# Fitting a minibinder to a Methanobrevibacter zinc-binding protein

The site on this Methanobrevibacter zinc-binding protein poses a mixed chemical problem. Its helices and an adjoining loop set nonpolar side chains among lysines, arginines and glutamates. A binder must cover the oily surface while leaving the charged groups either a partner or access to water.

Target sequence, possibly one domain of the protein: MIIKENNEKIALAACTGMSANGLVSRIAVYDTQKELDNIIHICIPSTAAESNKSIKKIINKYPIIAVNGCENSCVNKILKDKNIKVNKSINVNKELENCKVRPINPARCGKREEIAVNYIKKILIKKANEIGGN

Starting minibinder, 76 residues: SMSPEERAEEEEIYDLMYEIMALIKEVYGHDPQEHDRKIDELFAYMREHEQGKLSPKEFIAVMREMLAELRAVKNN

Co-folded model of the target and the binder:
């Protein structure tokens, strides 16, 4: 793992919905956080409920990548409702359009979901590096 | 409308991709640059297959070659 000097932290906010794409969104964010040392995550239910004041420091300080599971873009809508700027966003369903592997299990990661997670992780790393100037 | 043969090929593709990803992690888990390069190689073949540049049988053959290479590296 290449450790970069932490010039800029980047916050990822994942869909936590009940679909297979929501599962993929959440796991891909955690896997990205494990691979890059400048990644932090935002809990979307806690943000919507305004239940954690320390989240406001993260939201106001770091660029945010929204990771939506589907075209409804619920992550973006929740952040907009809380007057939080989103710097980049992706739609897992749309990103997987060119992949024969489609997640189908909303409860557990099988082979399809793990392949999709790895694919989305690669995209998230690329977008995080773009924000960091790499 | 997928034939039984097409379904079997699709399942083999999923099985091979998953096995290759697992073996890349096992062999190159301590070398992030090489791990990333091998994953990118696999996904490049997947995109060629999606674009129609590799038939299902050709994609399976390439993946079997990748798997054999990874197994050889593991056993050294």
């Amino acid at each position: 793992m290449i450790i970069k000097e932490n010039n800029e932290k980047i916050a990822l906010a994942a869909c936590t919905g009940m679909s297979a794409n929501g599962l993929v969104s959440r796991i891909a964010v955690y896997d990205t956080q494990k691979e890059l040392d400048n990644i932090i995550h935002i809990c979307i239910p806690s943000t919507a409920a305004e239940s954690n004041k320390s989240i406001k420091k993260i939201i106001n300080k770091y660029p945010i990548i929204a990771v939506n599971g589907c075209e409804n873009s619920c992550v973006n809508k929740i952040l907009k409702d809380k007057n939080i700027k989103v710097n980049k966003s992706i739609n897992v369903n749309k990103e997987l359009e060119n992949c024969k592997v489609r997640p189908i299990n909303p409860a557990r990661c099988g082979k399809r979901e793990e392949i999709a997670v790895n694919y989305i992780k690669k995209i998230l790393i690329k977008k995080a590096n773009e924000i960091g100037g790499n | 409308s997928m034939s039984p043969e097409e379904r079997a090929e699709e399942e083999e593709i999923y099985d091979l991709m998953y096995e290759i990803m697992a073996l890349i992690k096992e062999v190159y888990g301590h070398d992030p640059q090489e791990h990333d390069r091998k994953i990118d190689e696999l996904f490049a073949y997947m995109r060629e297959h999606e674009q129609g540049k590799l038939s299902p049988k050709e994609f399976i053959a390439v993946m079997r070659e990748m798997l054999a290479e990874l197994r050889a590296v593991k056993n050294n």

All structures and binding outcomes here are computed predictions, not measurements. Each mutant is made from the running best and compared with it.

## 1. Positions 32 and 46

The binder takes tryptophan in place of Pro32, which has no steady target contact, and aspartate in place of Met46, which rests against target Cys99 and Tyr119. The mutant ranks far lower, with no reliable pose. Burying a charge at 46 may be costly, but either replacement could be responsible.

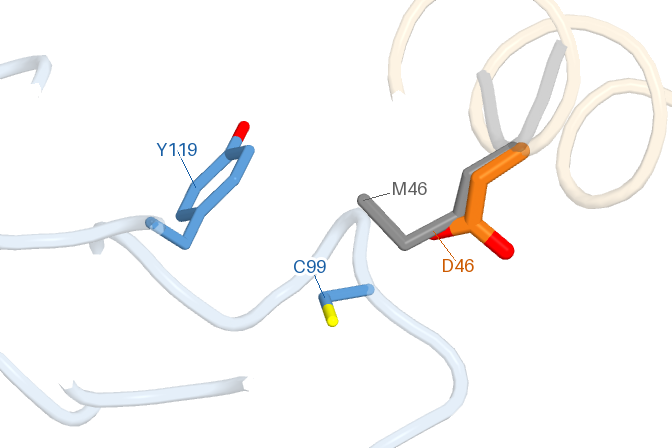
Aspartate (orange) in place of Met46 (gray), overlaid on the earlier pose, with target Cys99 and Tyr119 (blue). Dashes in these pictures mark polar contacts in a single prediction; the description keeps to bonds found in a majority of the models.

## 2. Positions 18 and 39

This mutant has aspartate in place of Tyr18, which lies against target Lys111 and Glu114, and serine in place of Ile39, which meets target Lys122. Predicted affinity falls sharply, and the binder's placement becomes uncertain. Both replacements remove nonpolar surface, and aspartate may also repel Glu114.

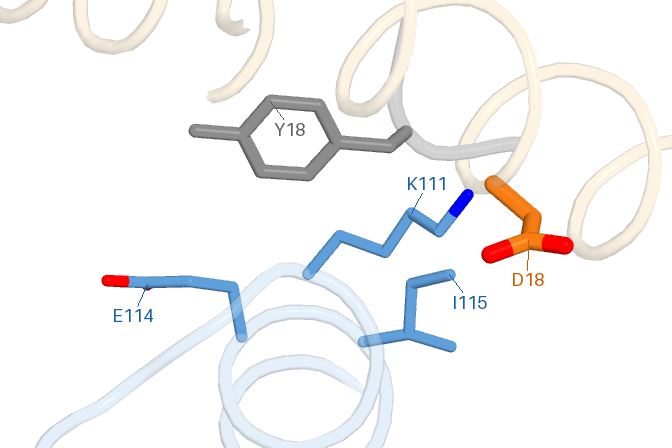
Aspartate in place of Tyr18, with target Lys111, Glu114 and Ile115.

## 3. Position 46

Leucine in place of Met46 alters only the side chain facing target Cys99 and Tyr119. It ranks far lower, and no dependable complex emerges. Both residues are hydrophobic, so shape probably matters: branched leucine may not fit where slender, flexible methionine does.

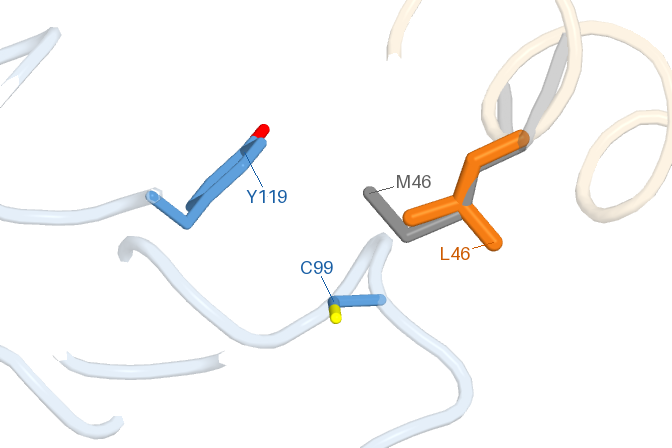
Leucine in place of Met46, overlaid on the earlier pose, with target Cys99 and Tyr119.

## 4. Positions 17 and 34

Isoleucine in place of Met17, which touches target Ile115, comes with arginine in place of Glu34, which has no steady target partner. Predicted affinity rises greatly, and both replacements enter the running best.

Ile17 still meets Ile115, and Arg34 makes no lasting contact. Elsewhere, binder Tyr18 reaches Ile115, while binder Arg47 settles against target Cys99 and hydrogen bonds to target Tyr119. The more rigid isoleucine may seat the helices better, though its effect cannot be separated from the charge reversal at 34.

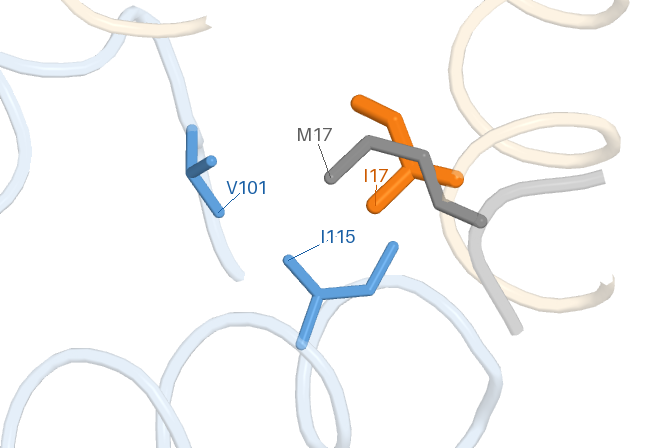
Isoleucine in place of Met17, with target Val101 and Ile115.

## 5. Positions 10 and 43

Here tryptophan stands in place of Glu10, which forms a salt bridge with target Arg112, and asparagine in place of Phe43, which covers target Asn118, Tyr119 and Lys122. The pair ranks far lower and cannot be placed reliably. Losing the charge pair, the phenyl ring or both could explain this.

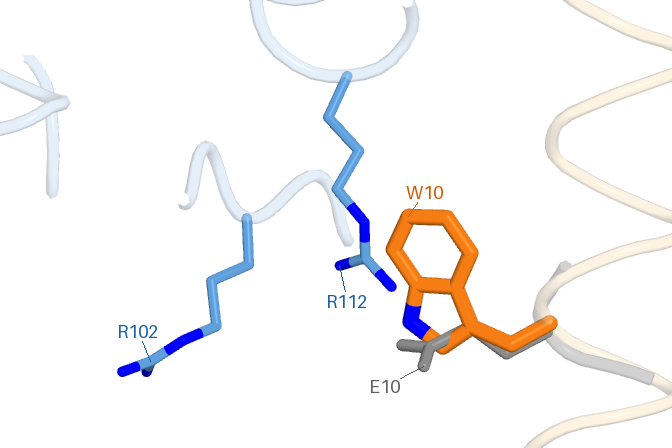
Tryptophan in place of Glu10, overlaid on the earlier pose, with target Arg102 and Arg112.

## 6. Positions 15 and 50

The mutant carries glutamate in place of Asp15, the salt bridge partner of target Lys111, and tyrosine in place of Glu50, which lies along target Glu97 through Lys100. Predicted affinity falls steeply.

Glu15 keeps the bridge, but Tyr50 rests only on Lys100. Binder Tyr18 loses target Ile115, and binder Arg47 loses its hydrogen bond to target Tyr119. The bulky ring may displace the binder, although Glu15 could contribute too.

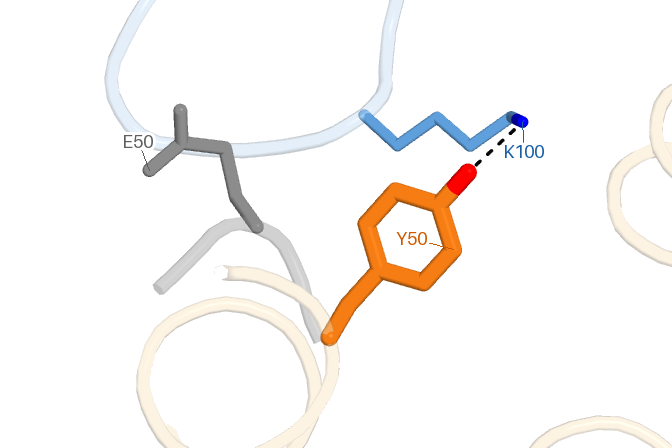
Tyrosine in place of Glu50, with target Lys100 and the old binder overlaid on the new pose.

## 7. Positions 17 and 47

Methionine returns in place of Ile17, beside target Ile115, and lysine goes in place of Arg47, which touches target Cys99 and hydrogen bonds to Tyr119. This ranks far lower.

Met17 still meets Ile115, but binder Tyr18 no longer does, and Lys47 only grazes target Asn98. New contacts from binder Tyr14 and Met46 do not compensate. Lysine lacks arginine's reach and flat guanidinium group, which may matter, as may the reversion at 17.

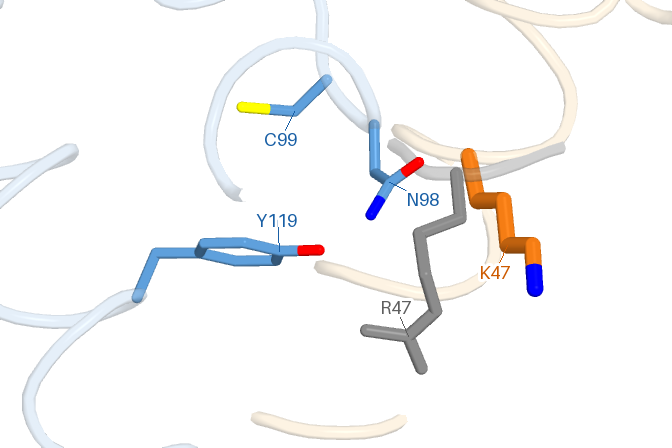
Lysine in place of Arg47, with target Asn98, Cys99 and Tyr119.

## 8. Position 43

Leucine in place of Phe43 changes the residue covering target Asn118, Tyr119 and Lys122. A large fall in predicted affinity follows, with no trustworthy pose. Hydrophobicity alone seems insufficient, and this patch probably needs the broad face of the ring.

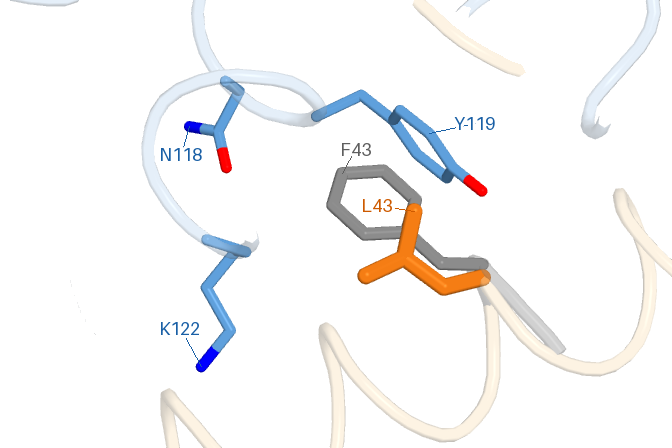
Leucine in place of Phe43, overlaid on the earlier pose, with target Asn118, Tyr119 and Lys122.

## 9. Position 48

Glutamine in place of Glu48 neutralizes a residue with no steady target contact. The ranking is about the same, and Glu48 stays. Glutamine finds no partner either, so this charge probably matters little to the interface.

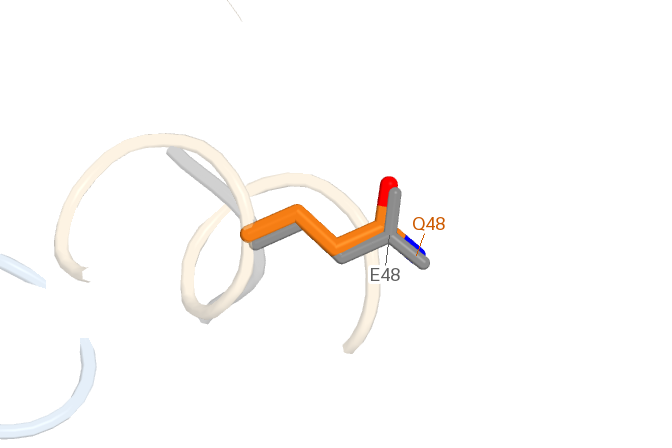
Glutamine in place of Glu48, with no target residue near enough to draw.

## 10. Position 17

Tryptophan in place of Ile17 enlarges a side chain that contacts target Ile115. The mutant ranks far lower, without a well-defined pose. The indole is likely too large for a space that accommodates isoleucine or methionine.

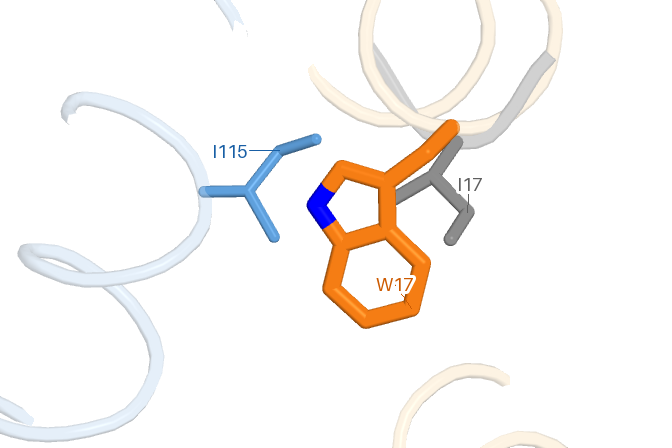
Tryptophan in place of Ile17, overlaid on the earlier pose, with target Ile115.

## 11. Position 14

Glutamine goes in place of Tyr14, which leans on target Val101 and Arg112 and hydrogen bonds to the backbone of Arg102. Predicted affinity falls a long way. Gln14 merely brushes target Lys100, Arg112 and Ile115, and binder Arg47 loses its contacts with target Cys99 and Tyr119. The ring on the first helix may therefore help position the second.

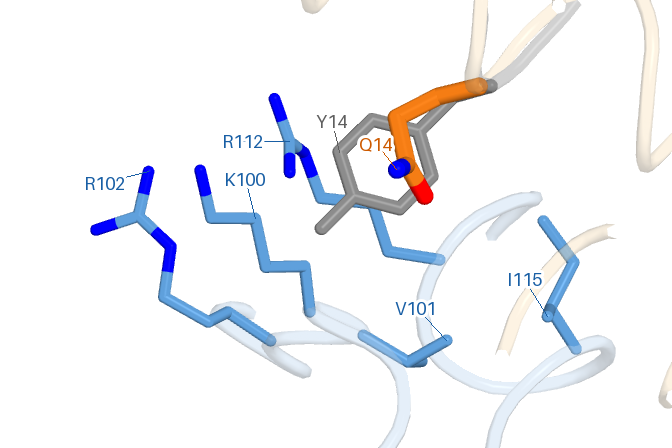
Glutamine in place of Tyr14, with target Lys100, Val101, Arg102, Arg112 and Ile115.

## 12. Position 15

Glutamate in place of Asp15, now alone, lengthens the partner of target Lys111. It ranks lower. The salt bridge persists and Glu15 also lies against the lysine, so the contacts do not explain the loss. The larger drop in mutant 6 suggests that Tyr50 adds a penalty there.

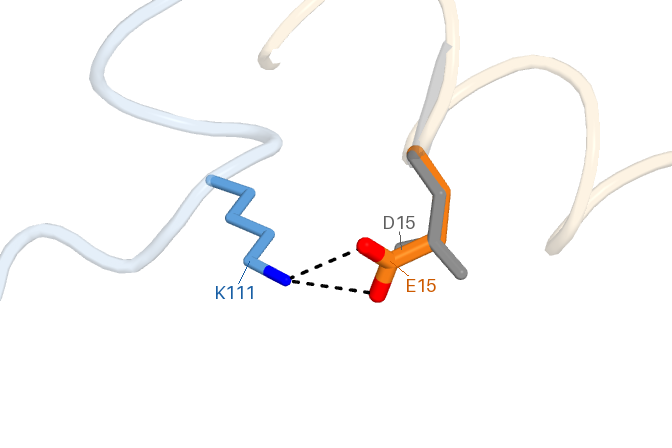
Glutamate in place of Asp15, with target Lys111.

## 13. Position 21

Valine stands in place of Met21, which spans target Ile115 and Asn118. The result ranks far lower and yields no reliable complex. Valine may be too short to cover this surface, and its branching near the backbone is less suited to a helix.

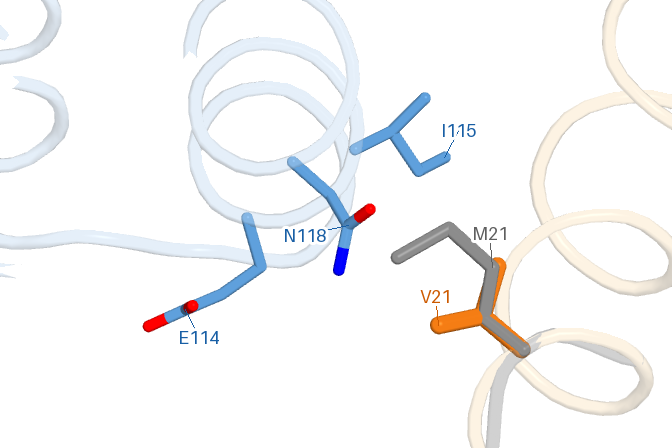
Valine in place of Met21, overlaid on the earlier pose, with target Glu114, Ile115 and Asn118.

## 14. Position 14

Threonine in place of Tyr14 alters the residue touching target Val101, Arg112 and the Arg102 backbone. Predicted affinity falls sharply. Thr14 makes only glancing contacts, binder Tyr18 loses target Ile115, and binder Arg47 loses target Cys99 and Tyr119. A hydroxyl apparently does little without the ring's reach and surface.

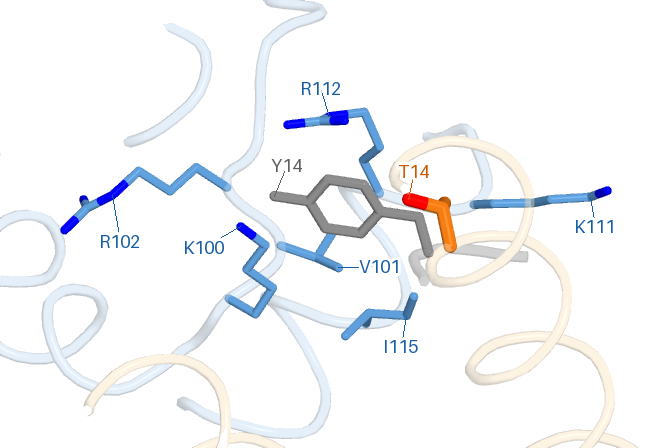
Threonine in place of Tyr14, with target residues including Val101, Arg102, Lys111, Arg112 and Ile115.

## 15. Positions 43 and 50

This mutant combines histidine in place of Phe43, against target Asn118, Tyr119 and Lys122, with arginine in place of Glu50, along target Glu97 through Lys100. It ranks far lower, and its pose is uncertain. The smaller, polar ring may fit poorly, or arginine may crowd or repel Lys100.

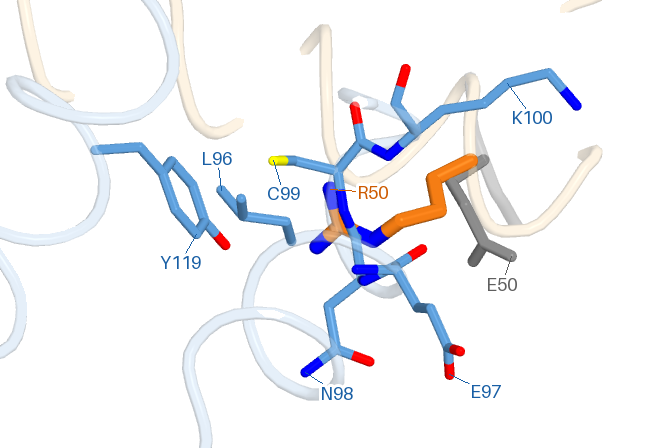
Arginine in place of Glu50, overlaid on the earlier pose, with target Leu96 through Lys100 and Tyr119.

## 16. Position 15

Asparagine in place of Asp15 puts an amide where an acid pairs with target Lys111. Predicted affinity holds about level, and Asp15 stays. Asn15 hydrogen bonds to the same lysine. Together with the glutamate result, this suggests that length matters more than charge here.

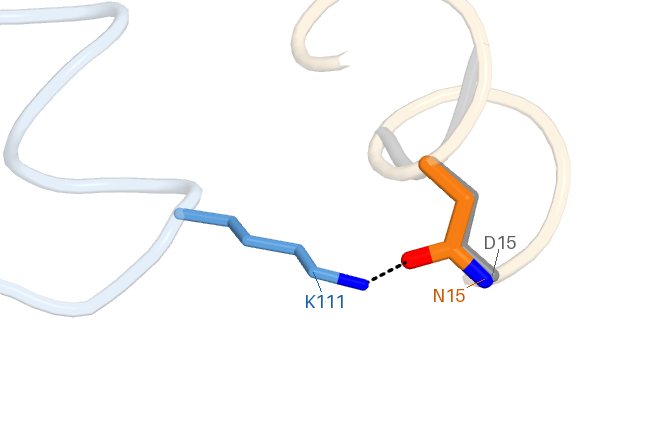
Asparagine in place of Asp15, with target Lys111.

## 17. Position 50

Glycine in place of Glu50 removes the side chain lying along target Glu97 through Lys100. The mutant ranks higher and becomes the running best. Gly50 only skims that stretch, while binder Arg47 shifts its packing from target Cys99 to Tyr119. Removing glutamate may relieve crowding or repulsion from Glu97, so a residue with many contacts is not necessarily helping.

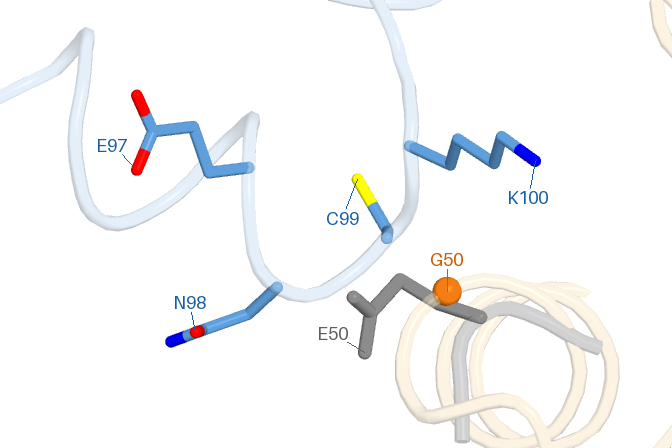
Glycine in place of Glu50, with target Glu97, Asn98, Cys99 and Lys100.

## 18. Positions 14 and 36

Lysine goes in place of Tyr14, which now touches target Val101, Arg112, Ile115 and the Arg102 backbone. Tyrosine goes in place of Asp36, which pairs with target Lys122 near the like-charged Glu35. Predicted affinity falls greatly, leaving no dependable pose. Lysine may repel the nearby arginines, and the salt bridge at 36 is no longer possible, but neither effect is isolated.

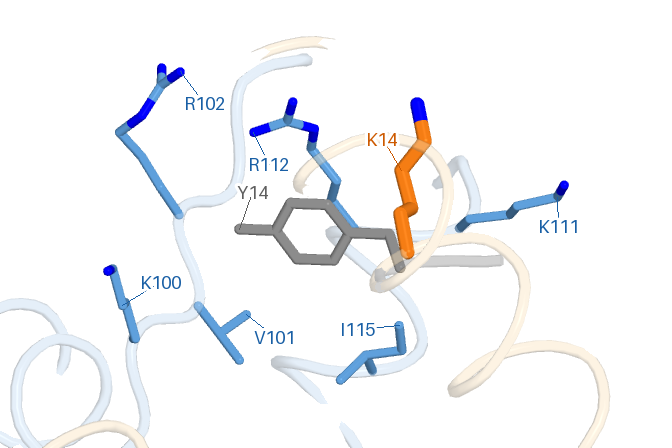
Lysine in place of Tyr14, overlaid on the earlier pose, with target residues including Val101, Arg102, Arg112 and Ile115.

## 19. Position 50

Alanine in place of Gly50 adds a methyl group where the binder lightly touches target Glu97 through Lys100. It ranks about the same, and Gly50 stays. Ala50 rests against target Cys99 and Lys100, and the packing of binder Arg47 moves from target Tyr119 back to Cys99. There appears to be room for a small side chain.

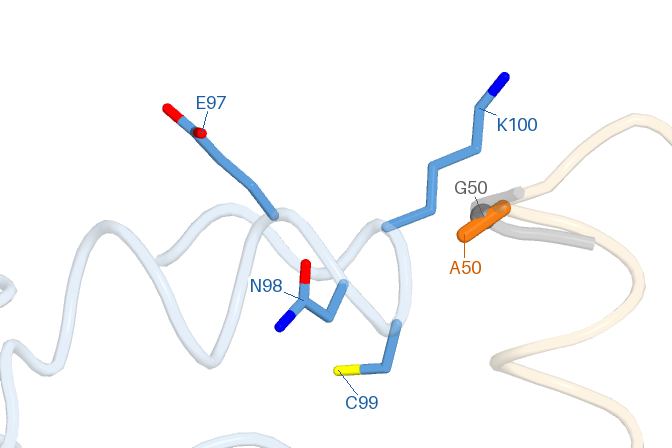
Alanine in place of Gly50, with target Glu97, Asn98, Cys99 and Lys100.

## What this target wants from a binder

The overall best is mutant 17, with isoleucine in place of Met17, arginine in place of Glu34 and glycine in place of Glu50. It ranks far higher than the start, and its interface is predicted with confidence.

Final sequence: SMSPEERAEEEEIYDLIYEIMALIKEVYGHDPQRHDRKIDELFAYMREHGQGKLSPKEFIAVMREMLAELRAVKNN

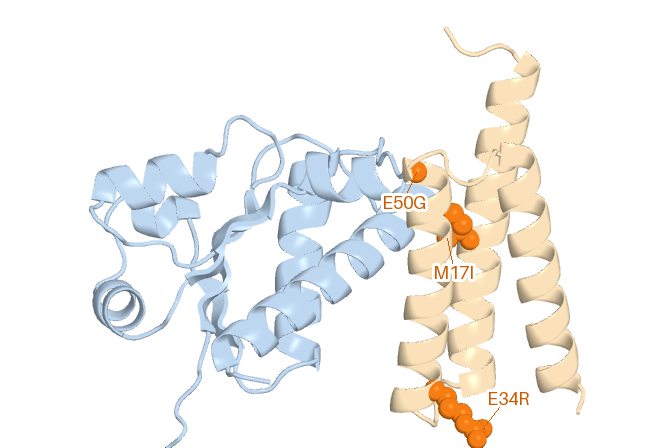
The final complex, with the target pale blue, the binder pale orange and side chains that differ from the start as orange spheres.

The predictions favor a closely fitted nonpolar center. On the binder's first helix, Tyr14, Ile17, Tyr18 and Met21 gather around target Ile115, with Tyr14 also hydrogen bonding to the loop backbone. On the second, Phe43 covers target Asn118, Tyr119 and Lys122, Met46 meets target Cys99, and Arg47 hydrogen bonds to target Tyr119. Single replacements support aromatic rings at 14 and 43, moderate bulk at 17, and long, flexible chains at 21 and 46. The case for Tyr18 and Arg47 rests on contacts and paired replacements.

Around this center, binder Glu10 pairs with target Arg112, binder Asp15 with target Lys111, and binder Asp36 and Asp40 with target Lys122. The predictions favor a short polar residue at 15, either aspartate or asparagine, and glycine or alanine at 50. They disfavor shrinking the aromatic residues, trading the contacting methionines for branched chains, lengthening residue 15, and placing bulk at 17 or, probably, at 50.